The surface this binder covers is a mostly helical face of a DUF6378 domain-containing protein from Desulfovibrio. Aromatic and aliphatic side chains make up much of it, with a loop to one side and charged residues around the rim. The binder is a 67-residue miniprotein of three helices.

Target sequence: MNGTILNEALNLINAQRQDEYGPPSASFGRIAAMWGAYLGQPISCRDVACLMALLKLAREAHAHKEDNLVDAAGYIGLAGDLAACEVAQ

Starting binder: MSEETLKELEELFKKAIETDNERGAMIIMAKMLKVILESGDAGTIREAIRKLARIFVEIEREWAEEQ

Predicted structure:
Amino acid sequence: MNGTILNEALNLINAQRQDEYGPPSASFGRIAAMWGAYLGQPISCRDVACLMALLKLAREAHAHKEDNLVDAAGYIGLAGDLAACEVAQ
Amino acid sequence: MSEETLKELEELFKKAIETDNERGAMIIMAKMLKVILESGDAGTIREAIRKLARIFVEIEREWAEEQ
């Protein structure tokens, strides 16, 4: 039982790297640029990944679904893998 | 003064999560960060994210009390 969430998160991350979404750093870079423009100051890809993890934890707090925890762990793993990316703008 | 605006956004965020509107929740989350930064409660993005995380803990508490 232990580690099942982490194994699923790893599979999700690896699938995304092999799939139609492109590399996670590219899509998070676009999100970071958009949010940085809106917020009026730079925000990193790691910050975006952490915010996405927080969003999944909020969903979990409302109602338990294994996907919430799998997704949150996946975003935390991505935050660990992502170097701070500079906002192009 | 910004506490009332933040409370309103918090309620909208709760509604977005309750109705499974993740895109709406993302938008509201960005608005909450903007309010926190503009109010001067946080001087950096990292501080603003920490304050947002504390708000989410309070939301969890509120949902747990409803059960």

Every structure and change in binding here is predicted, and none is measured. Each variant makes replacements in the parent, the best binder so far. They come in groups, so an outcome belongs to the whole group.

## Variant 1: positions 30, 45 and 60

Does A30V+I45M+E60M hold on to the target more tightly?

Result: Seemingly yes, by the prediction, and it becomes the parent.

On binder helix 2, V30 keeps alanine's contacts with target W35 and Y38 and also reaches L39. On helix 3, M45 stays against target I43 but leaves Q41, while M60 extends from target A61 to A58. Some contacts fade elsewhere, but extra nonpolar surface at 30 and 60 plausibly suits these hydrophobic neighbours.

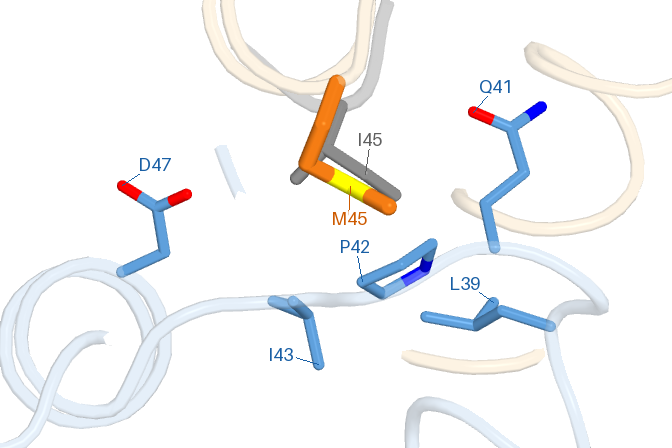
I45M near target L39, Q41, I43 and D47, with the old side chain gray, the new one orange and the target's residues blue. The close-ups each come from a single predicted structure, whose polar contacts are dashed; the text follows the consensus of the predictions, so the two can differ.

## Variant 2: positions 13, 46 and 52

If F13Y+R46N+L52A were built, would it beat the parent?

Result: Probably not; it is predicted to fall short.

Y13 meets target L55 and A58 as phenylalanine does, but brings a hydroxyl to a nonpolar spot. N46 removes a repulsion with the target's own R46, and A52 gives up a faint touch on target L51. Binder M26, L33 and F56 lose contacts too, perhaps because trimming L52 disturbs the helix packing.

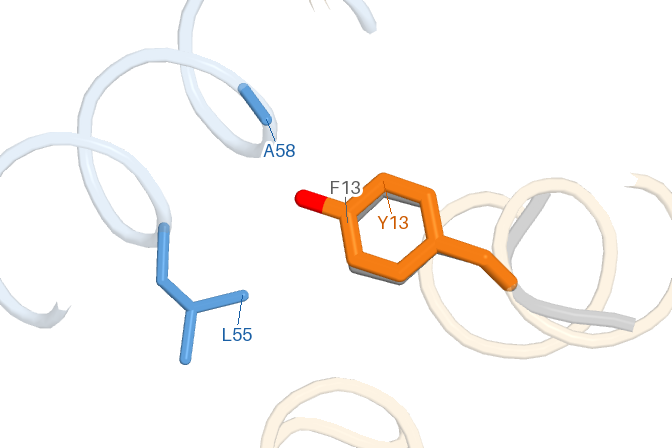
F13Y beside target L55 and A58.

## Variant 3: positions 18, 26 and 64

Should we expect E18R+M26Q+A64I to bind better or worse?

Result: Neither; predicted binding is about the same, so the parent stays.

R18 leans on target H62, as the glutamate does. Q26 keeps target W35 and L55 but loses M52, while I64 reaches target A61, which alanine misses. Small gains and losses may be cancelling.

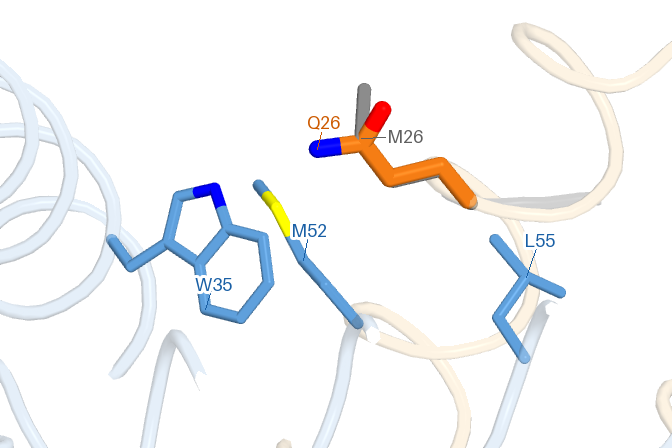
M26Q among target W35, M52 and L55.

## Variant 4: positions 17, 33 and 49

Tighter or looser binding after I17V+L33W+I49P?

Result: Much looser, the prediction says.

V17 retains target R59 and H62. W33 spreads beyond target L39 to I43, D47 and L51, while P49 loses isoleucine's hold on D47 and L51. Proline lacks the backbone NH that a helix needs and may distort helix 3, and tryptophan may crowd its site. Touching more residues does not guarantee a better fit.

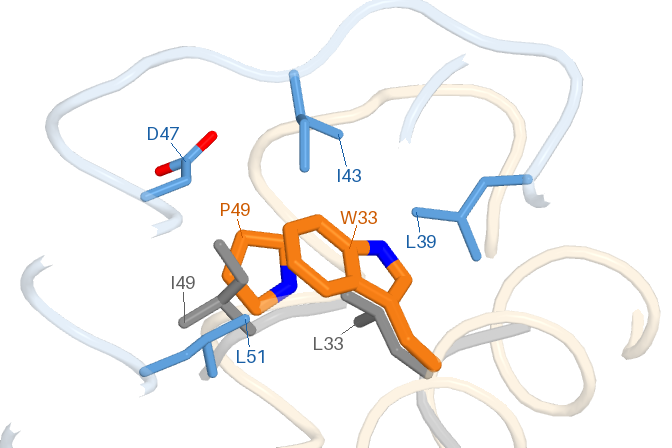
L33W and I49P with target L39, I43, D47 and L51.

## Variant 5: positions 22, 26 and 30

Does E22I+M26I+V30L leave binding unchanged?

Result: Yes, essentially unchanged in the model, and the parent is kept.

I22 forfeits the salt bridges to target K56 and R59, retaining only a contact with R59. I26 covers target W35, M52 and L55 just as methionine does, and L30 loses target L39. A new salt bridge from binder D20 to target K65 may offset the losses.

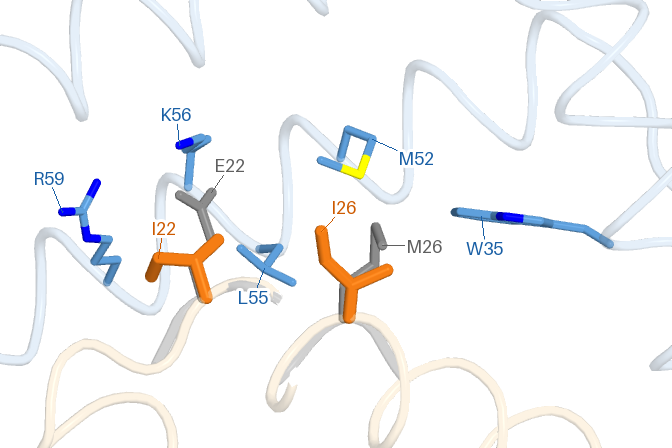
M26I and E22I facing target W35, M52, L55, K56 and R59.

## Variant 6: positions 17, 18 and 31

Is I17Q+E18S+K31Y a gain, a loss or neutral?

Result: A large predicted loss.

The variant finds no reliable placement on the target, so its contacts cannot be read. In the parent, I17 lies against target R59 and H62, E18 against H62, and K31 against Y38. Polar glutamine may be a poor substitute for isoleucine against the arginine's carbon chain and the histidine ring.

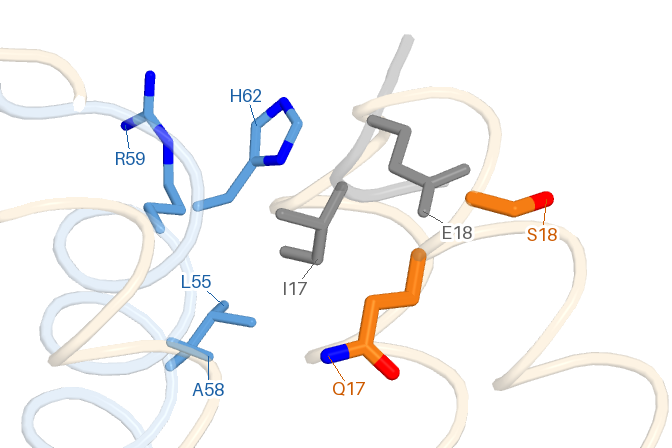
I17Q and E18S, laid onto the parent's pose, near target L55, A58, R59 and H62.

## Variant 7: positions 29, 30 and 52

Does M29R+V30A+L52M grip the target more firmly?

Result: Seemingly not; its predicted grip loosens sharply.

R29 keeps methionine's contact with target L51, adds W35 and hydrogen bonds to the L51 backbone. That puts a charge in hydrophobic surroundings, at a cost the bond probably cannot repay. A30 retreats from target Y38 and L39, and M52, like leucine, only grazes target L51.

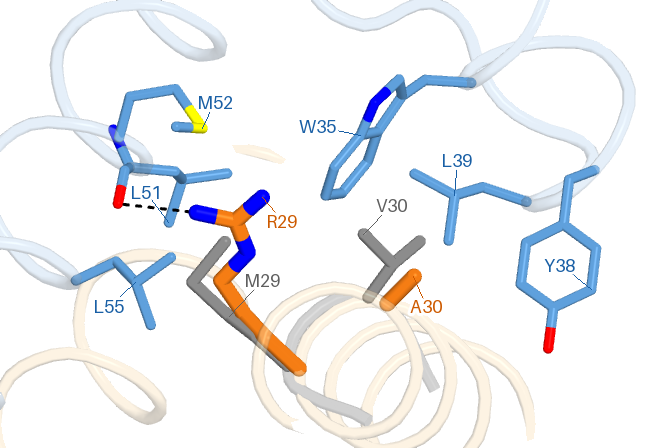
V30A and M29R against target W35, Y38, L39, L51, M52 and L55.

## Variant 8: positions 33, 34 and 56

Would L33F+K34I+F56M outdo the parent?

Result: Probably not; it is expected to fall far short.

No trustworthy complex emerges. The parent's L33 touches target L39, its K34 hydrogen bonds to the backbone of target Y38, and its F56 covers target L54 and A58. Isoleucine's side chain cannot make that bond and methionine lacks the flat ring, though the cause remains uncertain.

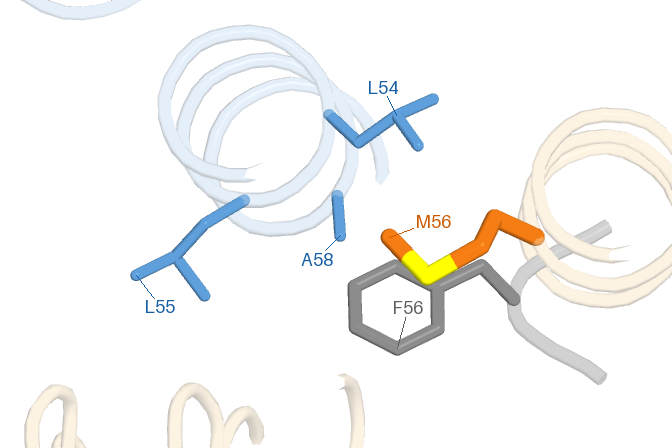
F56M near target L54, L55 and A58.

## Variant 9: positions 17, 31 and 45

Suppose we order I17W+K31E+M45S: should it bind better or worse?

Result: Worse; predicted binding drops steeply.

W17 keeps target R59, adding a backbone hydrogen bond, and trades H62 for L55. E31 adds a hydrogen bond to target Y38. S45 swaps methionine's contact with target I43 for a hydrogen bond to the P42 backbone. Water offers such bonds too, so they may be poor payment for lost packing.

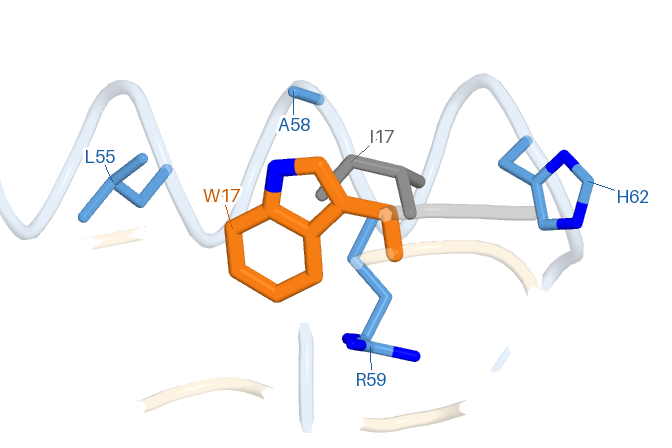
I17W beside target L55, A58, R59 and H62.

## Variant 10: positions 18, 63 and 64

Is binding tighter or looser with E18R+W63L+A64I?

Result: Tighter, as modelled, and this variant takes over as parent.

R18 stays against target H62. L63 keeps tryptophan's contacts with target A61 and H62 but releases A58, and I64 adds a contact with A61. Variant 3 shares E18R+A64I and comes out level, so the difference lies in gaining W63L, keeping M26, or both. Leucine may simply fit this edge better.

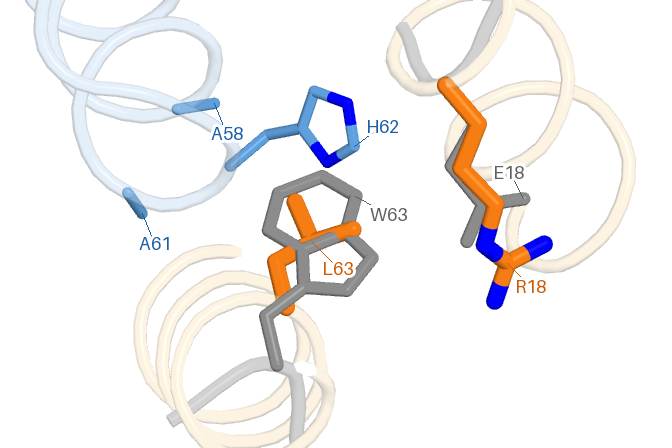
W63L and E18R around target A58, A61 and H62.

## Variant 11: positions 26, 33 and 34

Does binding stay the same after M26R+L33E+K34R?

Result: No, predicted binding falls a long way.

The binder has no dependable docked position. Charges replace M26, which sits among target W35, M52 and L55, and L33, which touches target L39. Burying them would probably be costly. R34 preserves the charge of the lysine beside target Y38, but its own effect cannot be separated out.

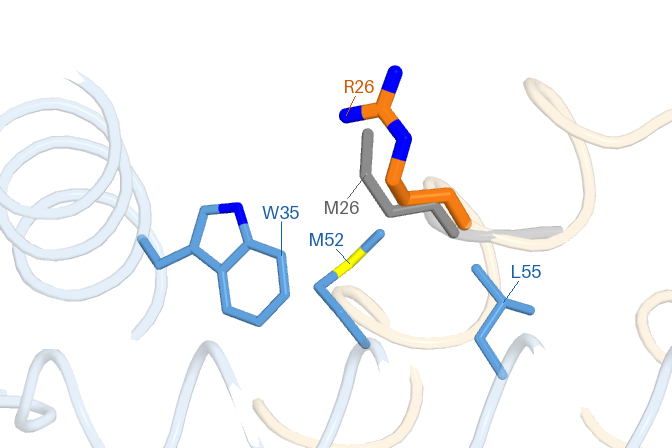
M26R, laid onto the parent's pose, among target W35, M52 and L55.

## Variant 12: positions 31, 37 and 67

Gain, loss or neutral for K31L+L37H+Q67Y?

Result: A loss, and a large one by the prediction.

L31 makes fuller contact with target Y38 than lysine does. However, the more polar H37 keeps only target Q41 and loses L39, as does binder V30. Y67 drops glutamine's contact and backbone hydrogen bond with target H62. Uncovering L39 is one plausible cause.

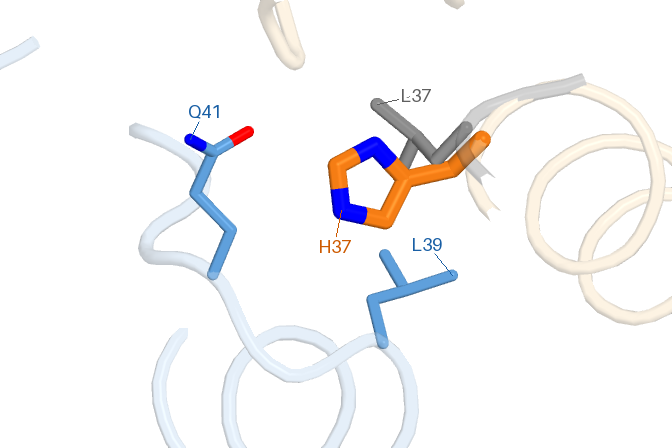
L37H next to target L39 and Q41.

## Variant 13: positions 21, 26 and 67

Does N21D+M26Q+Q67R hold the target more tightly?

Result: Seemingly not; its computed grip stays similar, and the parent remains.

Binder loop position 21 is clear of the target before and after. Q26 matches methionine's contacts with target W35, M52 and L55, suggesting that this site accepts an uncharged polar group. R67 moves its hydrogen bonding from the backbone of target H62 to that of E60 and A61.

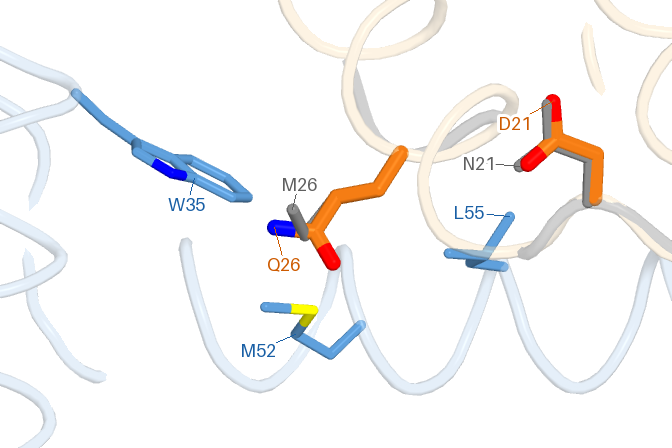
M26Q and N21D, shown with target W35, M52 and L55.

## Variant 14: positions 13, 56 and 63

Once made, would F13L+F56V+L63H beat the parent?

Result: Probably not; the prediction puts it behind.

L13 loses phenylalanine's contacts with target L55 and A58. V56 keeps target L54 but misses A58, and H63 keeps target H62 but misses A61. Alanines offer little side chain, so the binder probably needs enough nonpolar bulk to reach them.

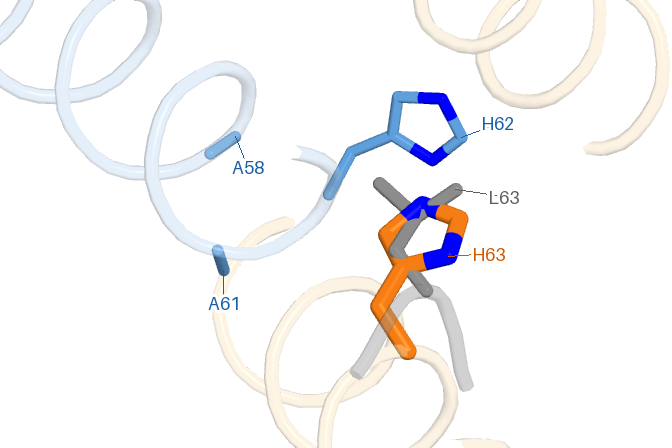
L63H near target A58, A61 and H62.

## Variant 15: positions 18, 22 and 46

Is R18G+E22W+R46Y likely to bind better or worse?

Result: Worse; modelled binding drops.

G18 hardly reaches target H62, and glycine tends to destabilize helices. W22 touches target R59 but loses the salt bridges to K56 and R59, while Y46 loses the one arginine now makes to target D47. Variant 5 absorbs the loss of E22, so its bridges alone may not explain the drop.

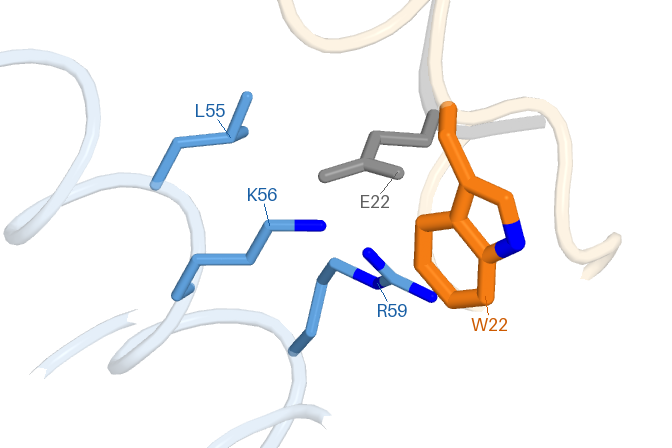
E22W facing target L55, K56 and R59.

## Variant 16: positions 1, 12 and 67

Tighter or looser after M1S+L12E+Q67R?

Result: Tighter, according to the model, making this the new parent.

Positions 1 and 12 make no lasting contact with the target in either form. R67 merely brushes target A61 and H62, giving up glutamine's hydrogen bond to the H62 backbone. The contacts do not explain the gain. Q67R also appears in the neutral variant 13, so polar residues away from the interface may contribute.

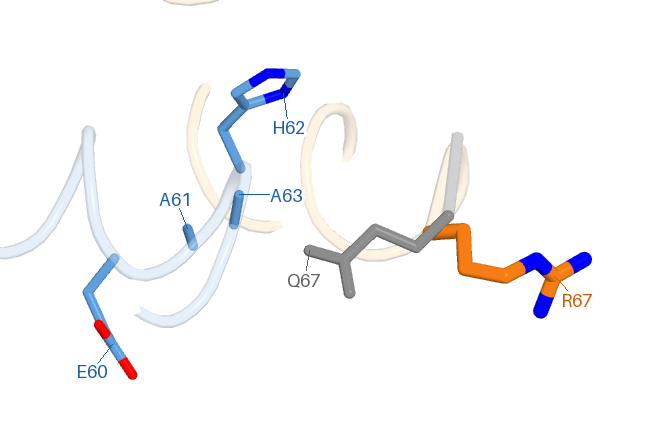
Q67R near target E60, A61, H62 and A63.

## Variant 17: positions 31, 33 and 56

Does K31M+L33F+F56W leave binding as it is?

Result: No, computed binding goes down sharply.

M31, like lysine, only skims target Y38. F33 keeps target L39 and adds L51, while W56 hydrogen bonds to the backbone of target L54 but loses A58. Binder M45 and I49 slip off target I43 and D47 respectively, hinting that the larger rings wedge helix 3 out of place.

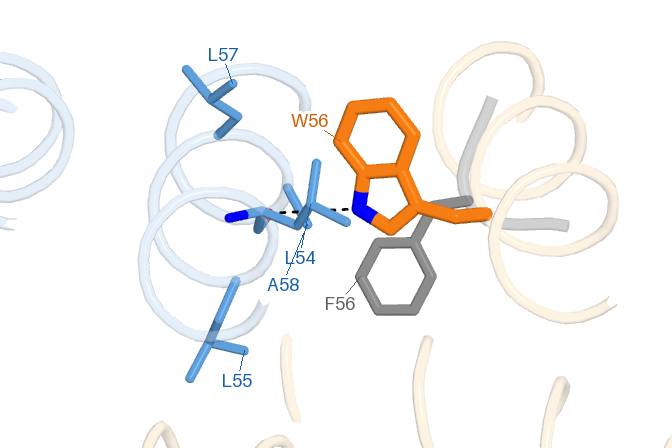
F56W beside target L54, L55, L57 and A58.

## Variant 18: positions 26, 34 and 60

How should we label M26P+K34Y+M60L: gain, loss or neutral?

Result: A predicted loss.

P26 keeps target L55 but loses W35 and M52, and may strain helix 2. Y34 rests against target Y38 and L39 without lysine's hydrogen bond to the Y38 backbone. The shorter L60 retains target A58 and A61 but no longer reaches L57.

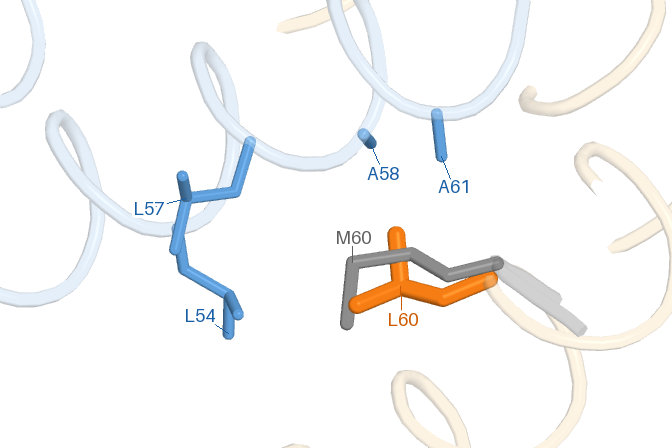
M60L with target L54, L57, A58 and A61.

## The resulting binder

The best design overall is variant 16, which carries M1S+L12E+E18R+A30V+I45M+E60M+W63L+A64I+Q67R. It is predicted to bind far better than the starting binder, through a confidently modelled interface.

Final binder: SSEETLKELEEEFKKAIRTDNERGAMIIMVKMLKVILESGDAGTMREAIRKLARIFVEIMRELIEER

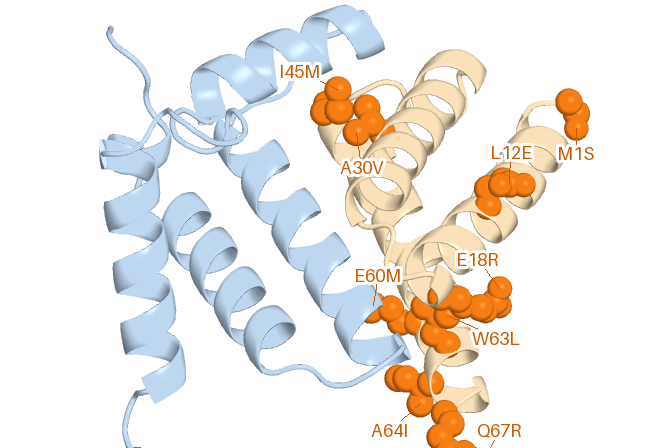
The whole final complex, with the target pale blue, the binder pale orange and the side chains that differ from the start as orange spheres.

## What this target wants

The predictions favor close-fitting hydrophobic side chains across the middle of the interface. Binder M26, M29, V30, L33 and L37 cover target W35, Y38, L39, L51, M52 and L55, with M45 and I49 extending the cover to I43 and D47. Position 26 is fairly forgiving, accepting isoleucine or glutamine. Every variant that changes L33 fares far worse, although other replacements always come with it.

Around target L54, L57, A58 and A61, the predictions favor phenylalanine at binder 13 and 56, methionine at 60, and aliphatic residues at 63 and 64. They also favor keeping binder I17 against target R59 and H62, and binder K34 bonded to the backbone of target Y38. Acidic binder residues at 20 and 22 complement target R59 and K56, though E22 appears replaceable.

The predictions weigh against charges in the hydrophobic patch, proline or glycine within the helices, larger rings at 17, 33 or 56, and trading snug nonpolar contacts for hydrogen bonds.